# Reshaping a minibinder interface on glucose-6-phosphate isomerase

An arginine stood out at this site on glucose-6-phosphate isomerase, offering a positive charge from a loop beside strands rich in aliphatic and aromatic side chains. A 71-residue minibinder met that surface with its second and fourth helices. All structures and outcomes here came from computational prediction, so real binding may differ.

Target sequence: MKKEYEKKTVRKLNDMKDRFKNTKGVRGNPLLYTVYINDFRTYETGLTVIEPGTINKEFYMTKGHRHKKPSREIYIPLSGKGKLLLQGAKAKLISMKKGEVYIIPKNQGHRLINTGNKRFEILTIYSKDTGHDYNFKFKKRVFK

Starting binder: MKEWEKVLEKMKKSNDPDDIIIYVWEFIAILQSKRGGSDEEIKKAIKEIREIAEKHGLSEVVNYVLDYIEL

Each variant made two replacements in the parent sequence, meaning the best design up to that point.

## W25V and Y68F

The W25V/Y68F variant was predicted to associate far more readily than the starting binder. On helix 2, Val25 kept tryptophan's contacts with target Ile74, Ile76 and Val101 but gave up Ile125. On helix 4, Tyr68 had rested on target Leu78 alone, whereas Phe68 also reached Lys3, Leu47 and Leu123. Losing the hydroxyl may have let the ring settle among the leucines, though either replacement could have driven the gain. Both were carried forward.

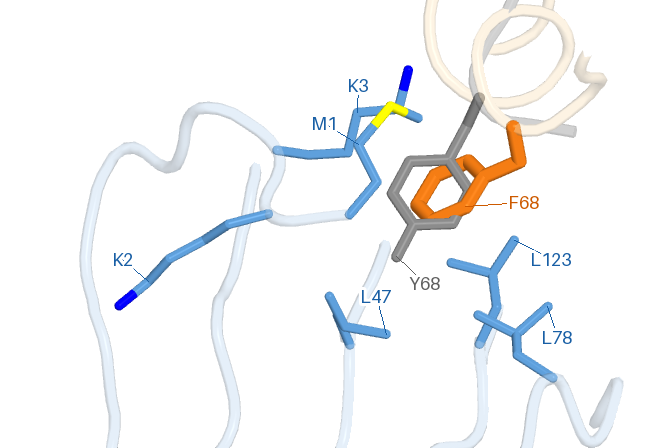
Y68F near target Lys3, Leu47, Leu78 and Leu123, with the old side chain gray, the new one orange and target residues blue. Each close-up shows one of several predicted models, with close polar atoms joined by dashes; the text goes by what most predictions agree on, which may be fewer bonds.

## V25M and V65L

With V25M and V65L, modelled engagement was greatly enhanced over the parent sequence. Met25 retained target Ile74 and Ile76 and exchanged Val101 for Leu123 and Ile125. On helix 4, Leu65 touched only target Leu123, where valine had also touched Ile125. Flexible methionine plausibly filled this hydrophobic patch better, but its share could not be separated from leucine's. Both joined the parent sequence.

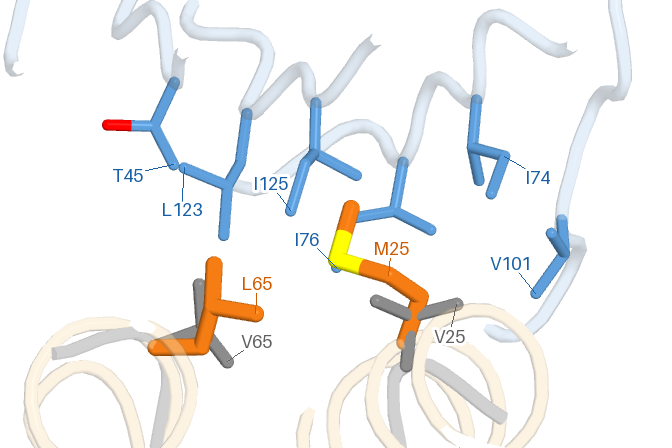
V25M and V65L among target Ile74, Ile76, Val101, Leu123 and Ile125.

## S33T and E70L

The S33T/E70L variant was expected to bind on par with the parent sequence, which was retained. On helix 2, Thr33 lay against target Lys98 as serine had. The binder's loop residue Glu70 had only grazed target Met1, and leucine found no lasting partner, so the extra nonpolar surface apparently went unused.

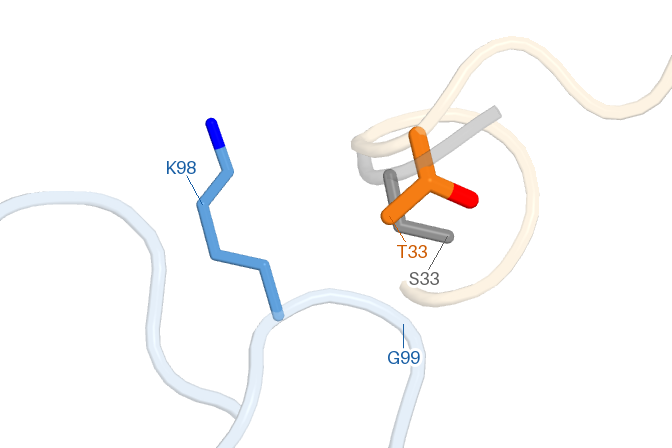
S33T beside target Lys98 and Gly99.

## D19S and F68P

The D19S/F68P variant was predicted to associate less readily than the parent sequence and was dropped. Ser19, on helix 2, lost the salt bridge to target Arg72. Pro68 touched target Met1 in place of Lys3 and the three leucines. Either loss could have mattered, as could proline's tendency to disrupt helices.

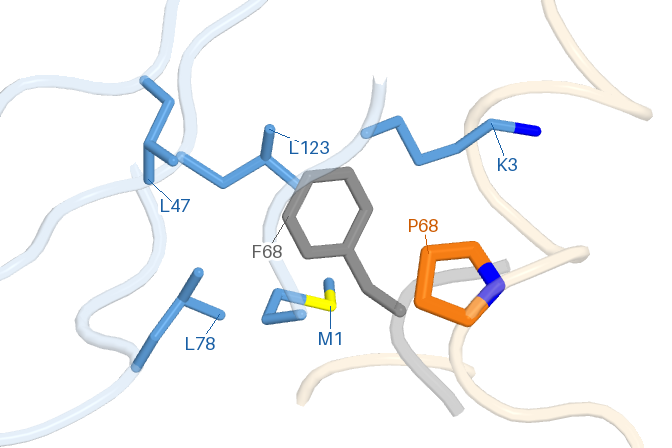
F68P with target Met1, Lys3, Leu47, Leu78 and Leu123.

## I22M and E60V

I22M with E60V left predicted engagement about the same, and neither was kept. On helix 2, Met22 held target Ile74 and Ile103 but left Arg72, which gained a backbone hydrogen bond with binder Asp18. On helix 4, Val60 leaned on target Phe40 as glutamate had, suggesting that this contact needed no charge.

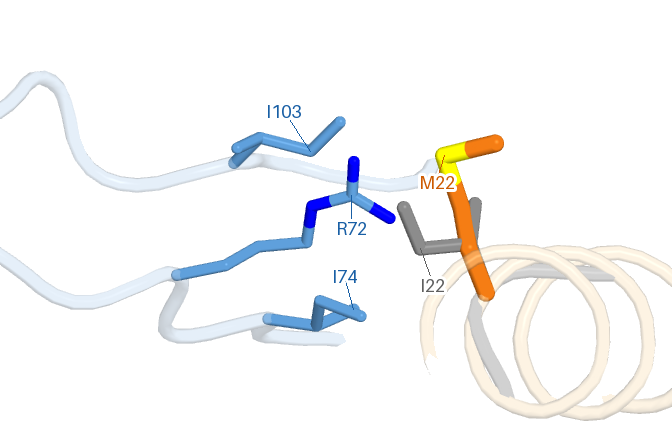
I22M beside target Arg72, Ile74 and Ile103.

## I22V and Q32D

The I22V/Q32D variant was expected to bind about as well as the parent sequence, which stayed in place. The shorter Val22 kept target Arg72 and Ile74 but lost Ile103. Further along helix 2, Asp32 gave up target Leu78 while adding a salt bridge to its backbone hydrogen bond with Lys98. The charge pairing may have offset the lost packing.

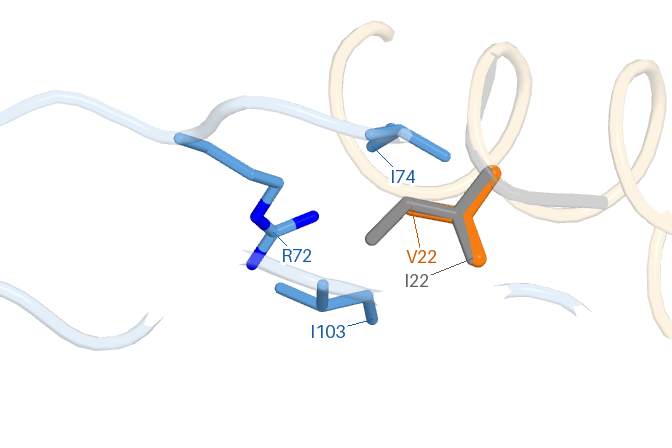
I22V with target Arg72, Ile74 and Ile103.

## D19G and E70K

The D19G/E70K variant was modelled as associating about as readily as the parent sequence and was not adopted. Gly19 only brushed target Arg72, and Lys70 lost glutamate's faint contact with target Met1. The Asp19 salt bridge therefore looked dispensable, pointing to proline as the likelier problem in D19S/F68P.

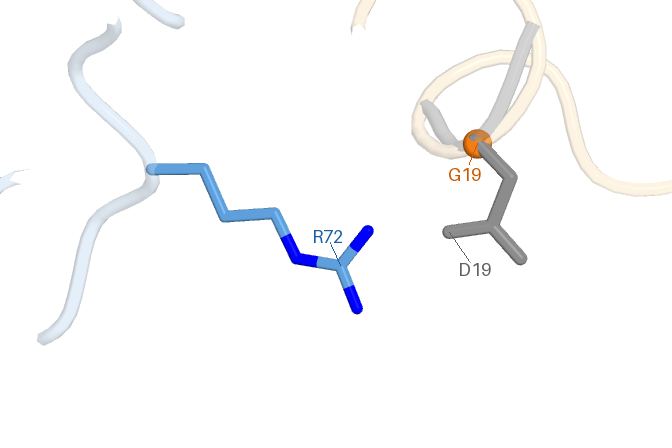
D19G next to target Arg72.

## D18I and E60W

With D18I and E60W, predicted engagement was severely impaired, and the pair was discarded. Asp18, on helix 2, had hydrogen-bonded to target Tyr43, while Glu60 had lain against target Phe40. The variant could not be placed reliably, so its contacts offered no explanation. A lost hydrogen bond and crowding by tryptophan were both possible.

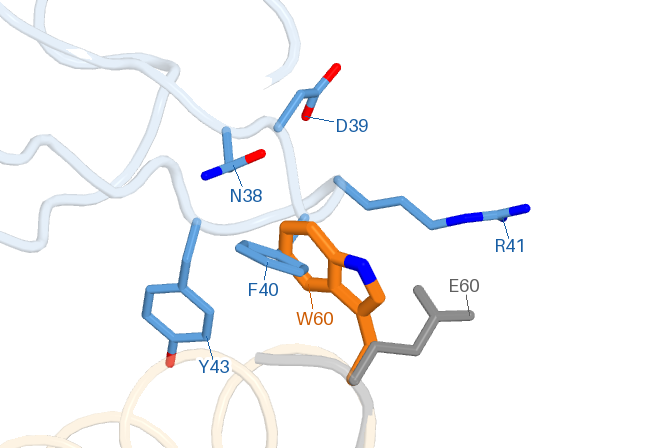
E60W laid onto the parent's pose, near target Asn38, Phe40, Arg41 and Tyr43.

## D19E and A29L

The D19E/A29L variant was expected to bind far more weakly than the parent sequence and was rejected. Glu19 scarcely touched target Arg72, losing the salt bridge. Leu29 kept alanine's contacts with target Ile76 and Gly99, but its helix 2 neighbours Ile22, Met25 and Glu26 lost target Arg72, Ile74 and Val101, respectively. The larger leucine may have wedged the helix out of position.

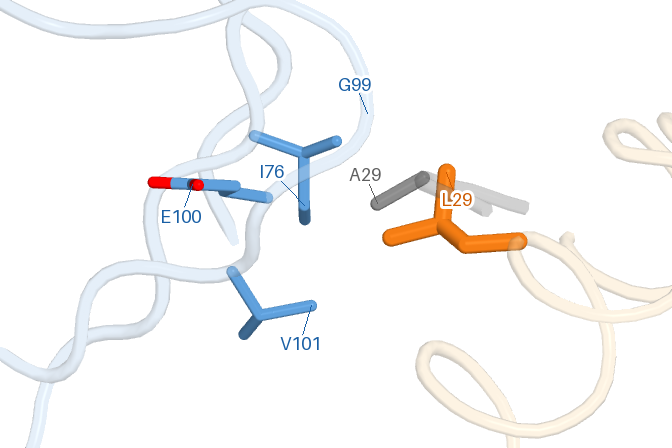
A29L against target Ile76, Gly99, Glu100 and Val101.

## D18E and E60D

The D18E/E60D variant was predicted to associate about as readily as the parent sequence, so nothing was carried forward. Glu18 exchanged the hydrogen bond to target Tyr43 for glancing contacts with Tyr43 and Arg72. Asp60 stayed on target Phe40 and added a salt bridge to Arg41. These polar changes may have cancelled, or each may have mattered little.

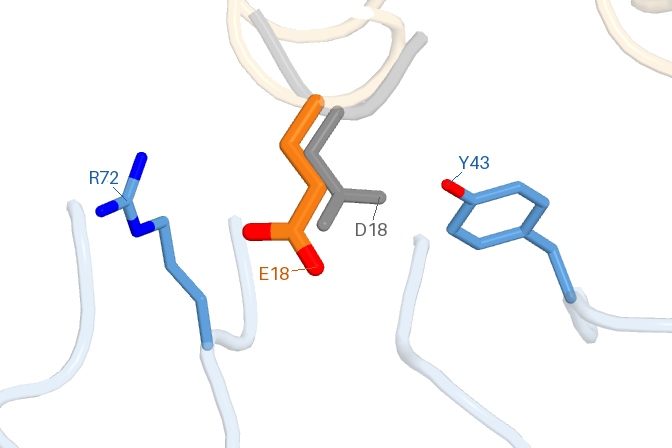
D18E near target Tyr43 and Arg72.

## E60R and Y64F

When the binder took on E60R and Y64F, modelled engagement was preserved, and the parent sequence stood. Arg60 still met target Phe40 despite the charge reversal. On helix 4, Phe64 lost tyrosine's hydrogen bond to target Asn38 but remained against Asn38, Phe40 and Thr45. The ring seemed to matter more than its hydroxyl.

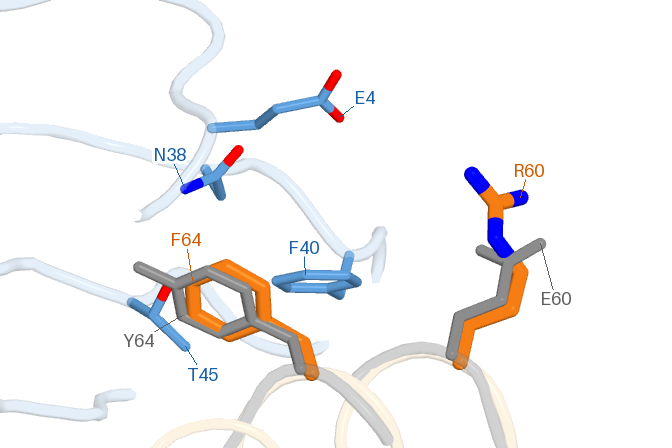
Y64F and E60R with target Asn38, Phe40 and Thr45.

## V61L and L65F

The V61L/L65F variant was expected to show far weaker binding than the parent sequence and was set aside. On helix 4, Leu61 added target Ile125 to Phe40, and Phe65 added target Thr45 and Ile125 to Leu123. Meanwhile, binder Tyr64 lost its hydrogen bond to target Asn38. That bond had seemed expendable, so overfilling the interface was the likelier cause.

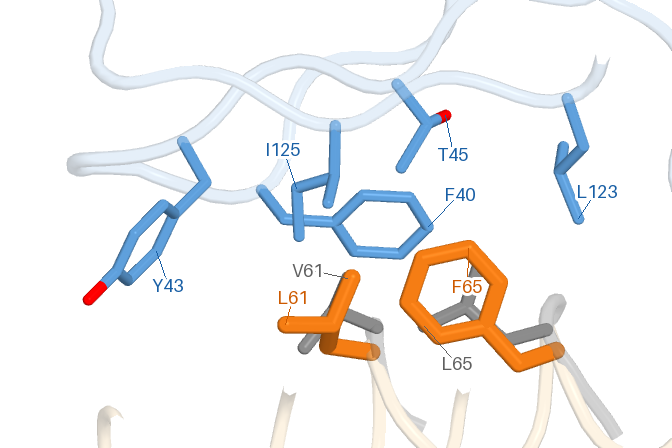
V61L and L65F among target Phe40, Thr45, Leu123 and Ile125.

## V61M and Y64S

The V61M/Y64S variant was predicted to associate less readily than the parent sequence and was not kept. Met61 reached beyond target Phe40 to Tyr43 and Thr45, but Ser64 retained only Phe40, and binder Ile22 lost target Ile74. Serine probably could not cover the surface as a ring did, although methionine's bulk may also have hurt.

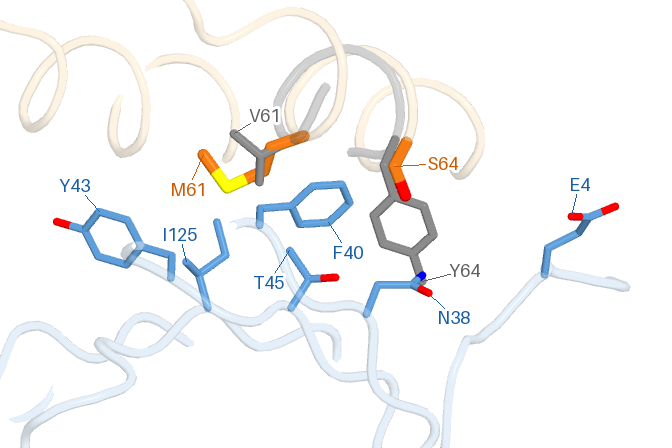
Y64S and V61M near target Asn38, Phe40, Tyr43 and Thr45.

## E26D and Q32R

With E26D and Q32R on helix 2, computed engagement was essentially unchanged, and neither was adopted. Asp26 touched target Val101 as glutamate had. Arg32 stayed against target Leu78 and hydrogen-bonded to its backbone, while the bond to target Lys98 disappeared. This looked like an even trade.

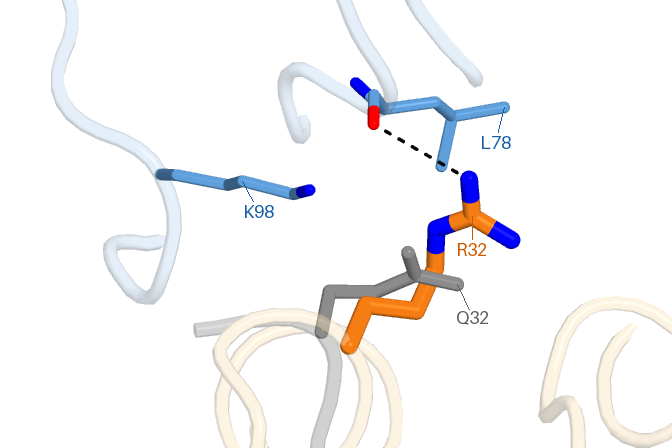
Q32R with target Leu78 and Lys98.

## I22E and M25I

The I22E/M25I variant was expected to bind much more weakly than the parent sequence and was dropped. Glu22 formed a salt bridge with target Arg72 while still lying against Ile74 and Ile103. Ile25 traded target Leu123 for Val101. Placing a charge beside hydrophobic residues may have cost more than the bridge returned, and branched isoleucine lacked methionine's reach.

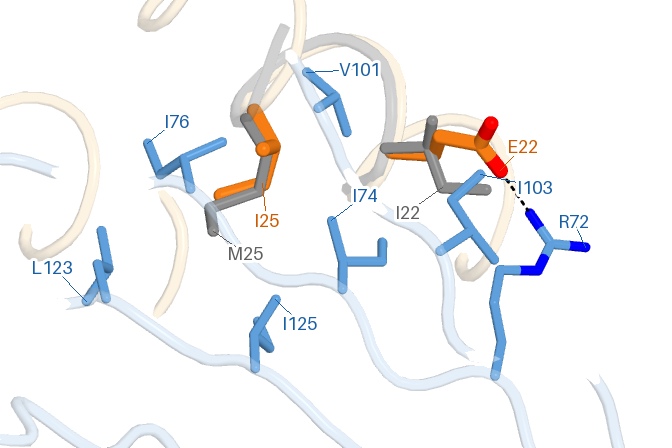
M25I and I22E among target Arg72, Ile74, Val101, Ile103 and Leu123.

## D19M and F68S

The D19M/F68S variant was modelled as associating far less readily than the parent sequence and was discarded. Met19 lost the bridge to target Arg72, and Ser68 touched target Met1 instead of Lys3, Leu47, Leu78 and Leu123. Because the variant with Gly19 had managed without that bridge, the missing ring was the stronger suspect.

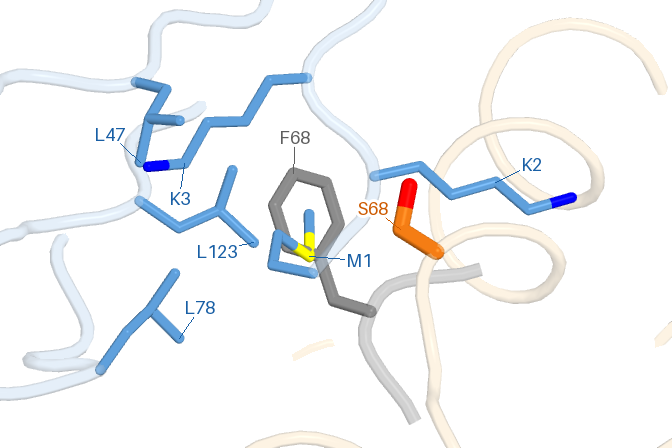
F68S near target Met1, Lys3, Leu47, Leu78 and Leu123.

## V61I and F68L

V61I with F68L sharply impaired predicted engagement, leaving the parent sequence in place. Ile61 added target Tyr43 and Thr45 to Phe40, while Leu68 kept only target Leu123. Hydrophobicity alone may have been insufficient at binder position 68, though enlarging position 61 could also have contributed. The contacts did not explain why this pair fared worse than the one containing proline.

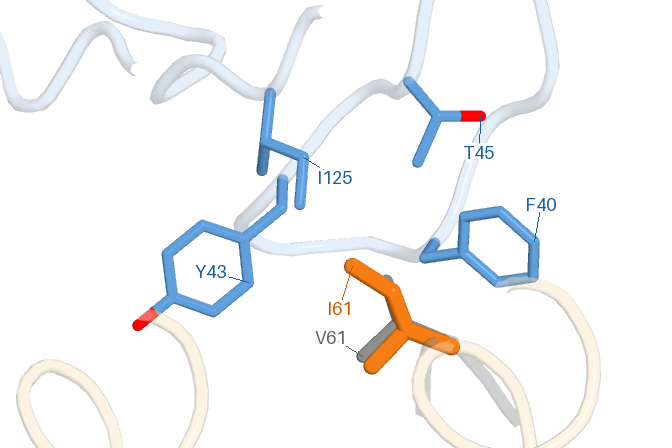
V61I beside target Phe40, Tyr43, Thr45 and Ile125.

## E60A and L65I

The E60A/L65I variant was expected to bind far more weakly than the parent sequence and was rejected. Ala60 still touched target Phe40 and Ile65 still touched target Leu123, so the contacts gave no explanation. Binder position 60 had accepted valine, aspartate and arginine, which tentatively implicated isoleucine's shape at position 65.

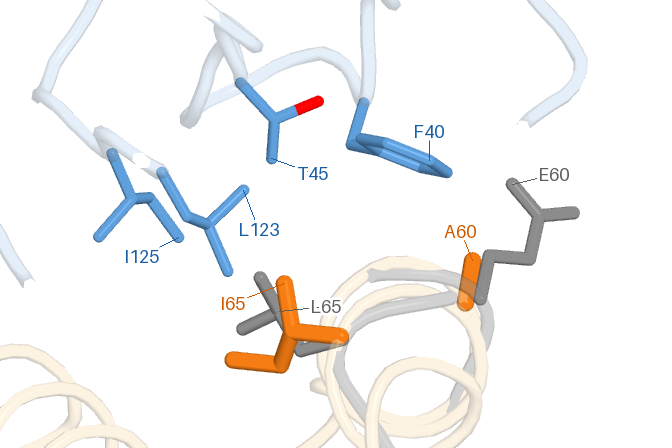
L65I and E60A with target Phe40, Thr45, Leu123 and Ile125.

## The resulting design and the target's preferences

The best design came from the V25M/V65L variant. It differed from the start by W25M, V65L and Y68F, and was predicted to bind far better, with a confidently modelled interface.

Final binder: MKEWEKVLEKMKKSNDPDDIIIYVMEFIAILQSKRGGSDEEIKKAIKEIREIAEKHGLSEVVNYLLDFIEL

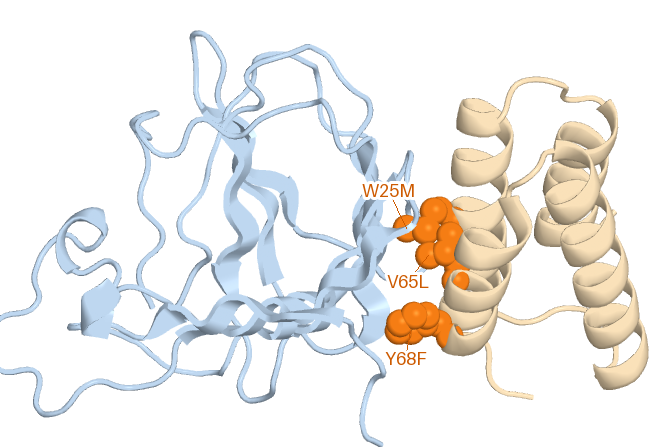
The final complex, with the target pale blue, the binder pale orange and the side chains changed by W25M, V65L and Y68F as orange spheres.

The predictions favored a closely fitted hydrophobic face, although paired replacements left each residue's role an inference. On binder helix 2, that meant nonpolar residue 22, flexible Met25 across target Ile74, Ile76, Leu123 and Ile125, and small Ala29. On helix 4, it meant compact Val61, an aromatic residue 64 against target Phe40, Leu65, and Phe68 among the target's leucines.

Binder positions 19, 26, 32, 33, 60 and 70 accepted some variation, as did an acid swap at 18, and added salt bridges brought no clear predicted gain. The modelling disfavored variants that removed the ring at 64 or 68, enlarged 29 or 61, put phenylalanine or isoleucine at 65, or carried I22E/M25I or D18I/E60W.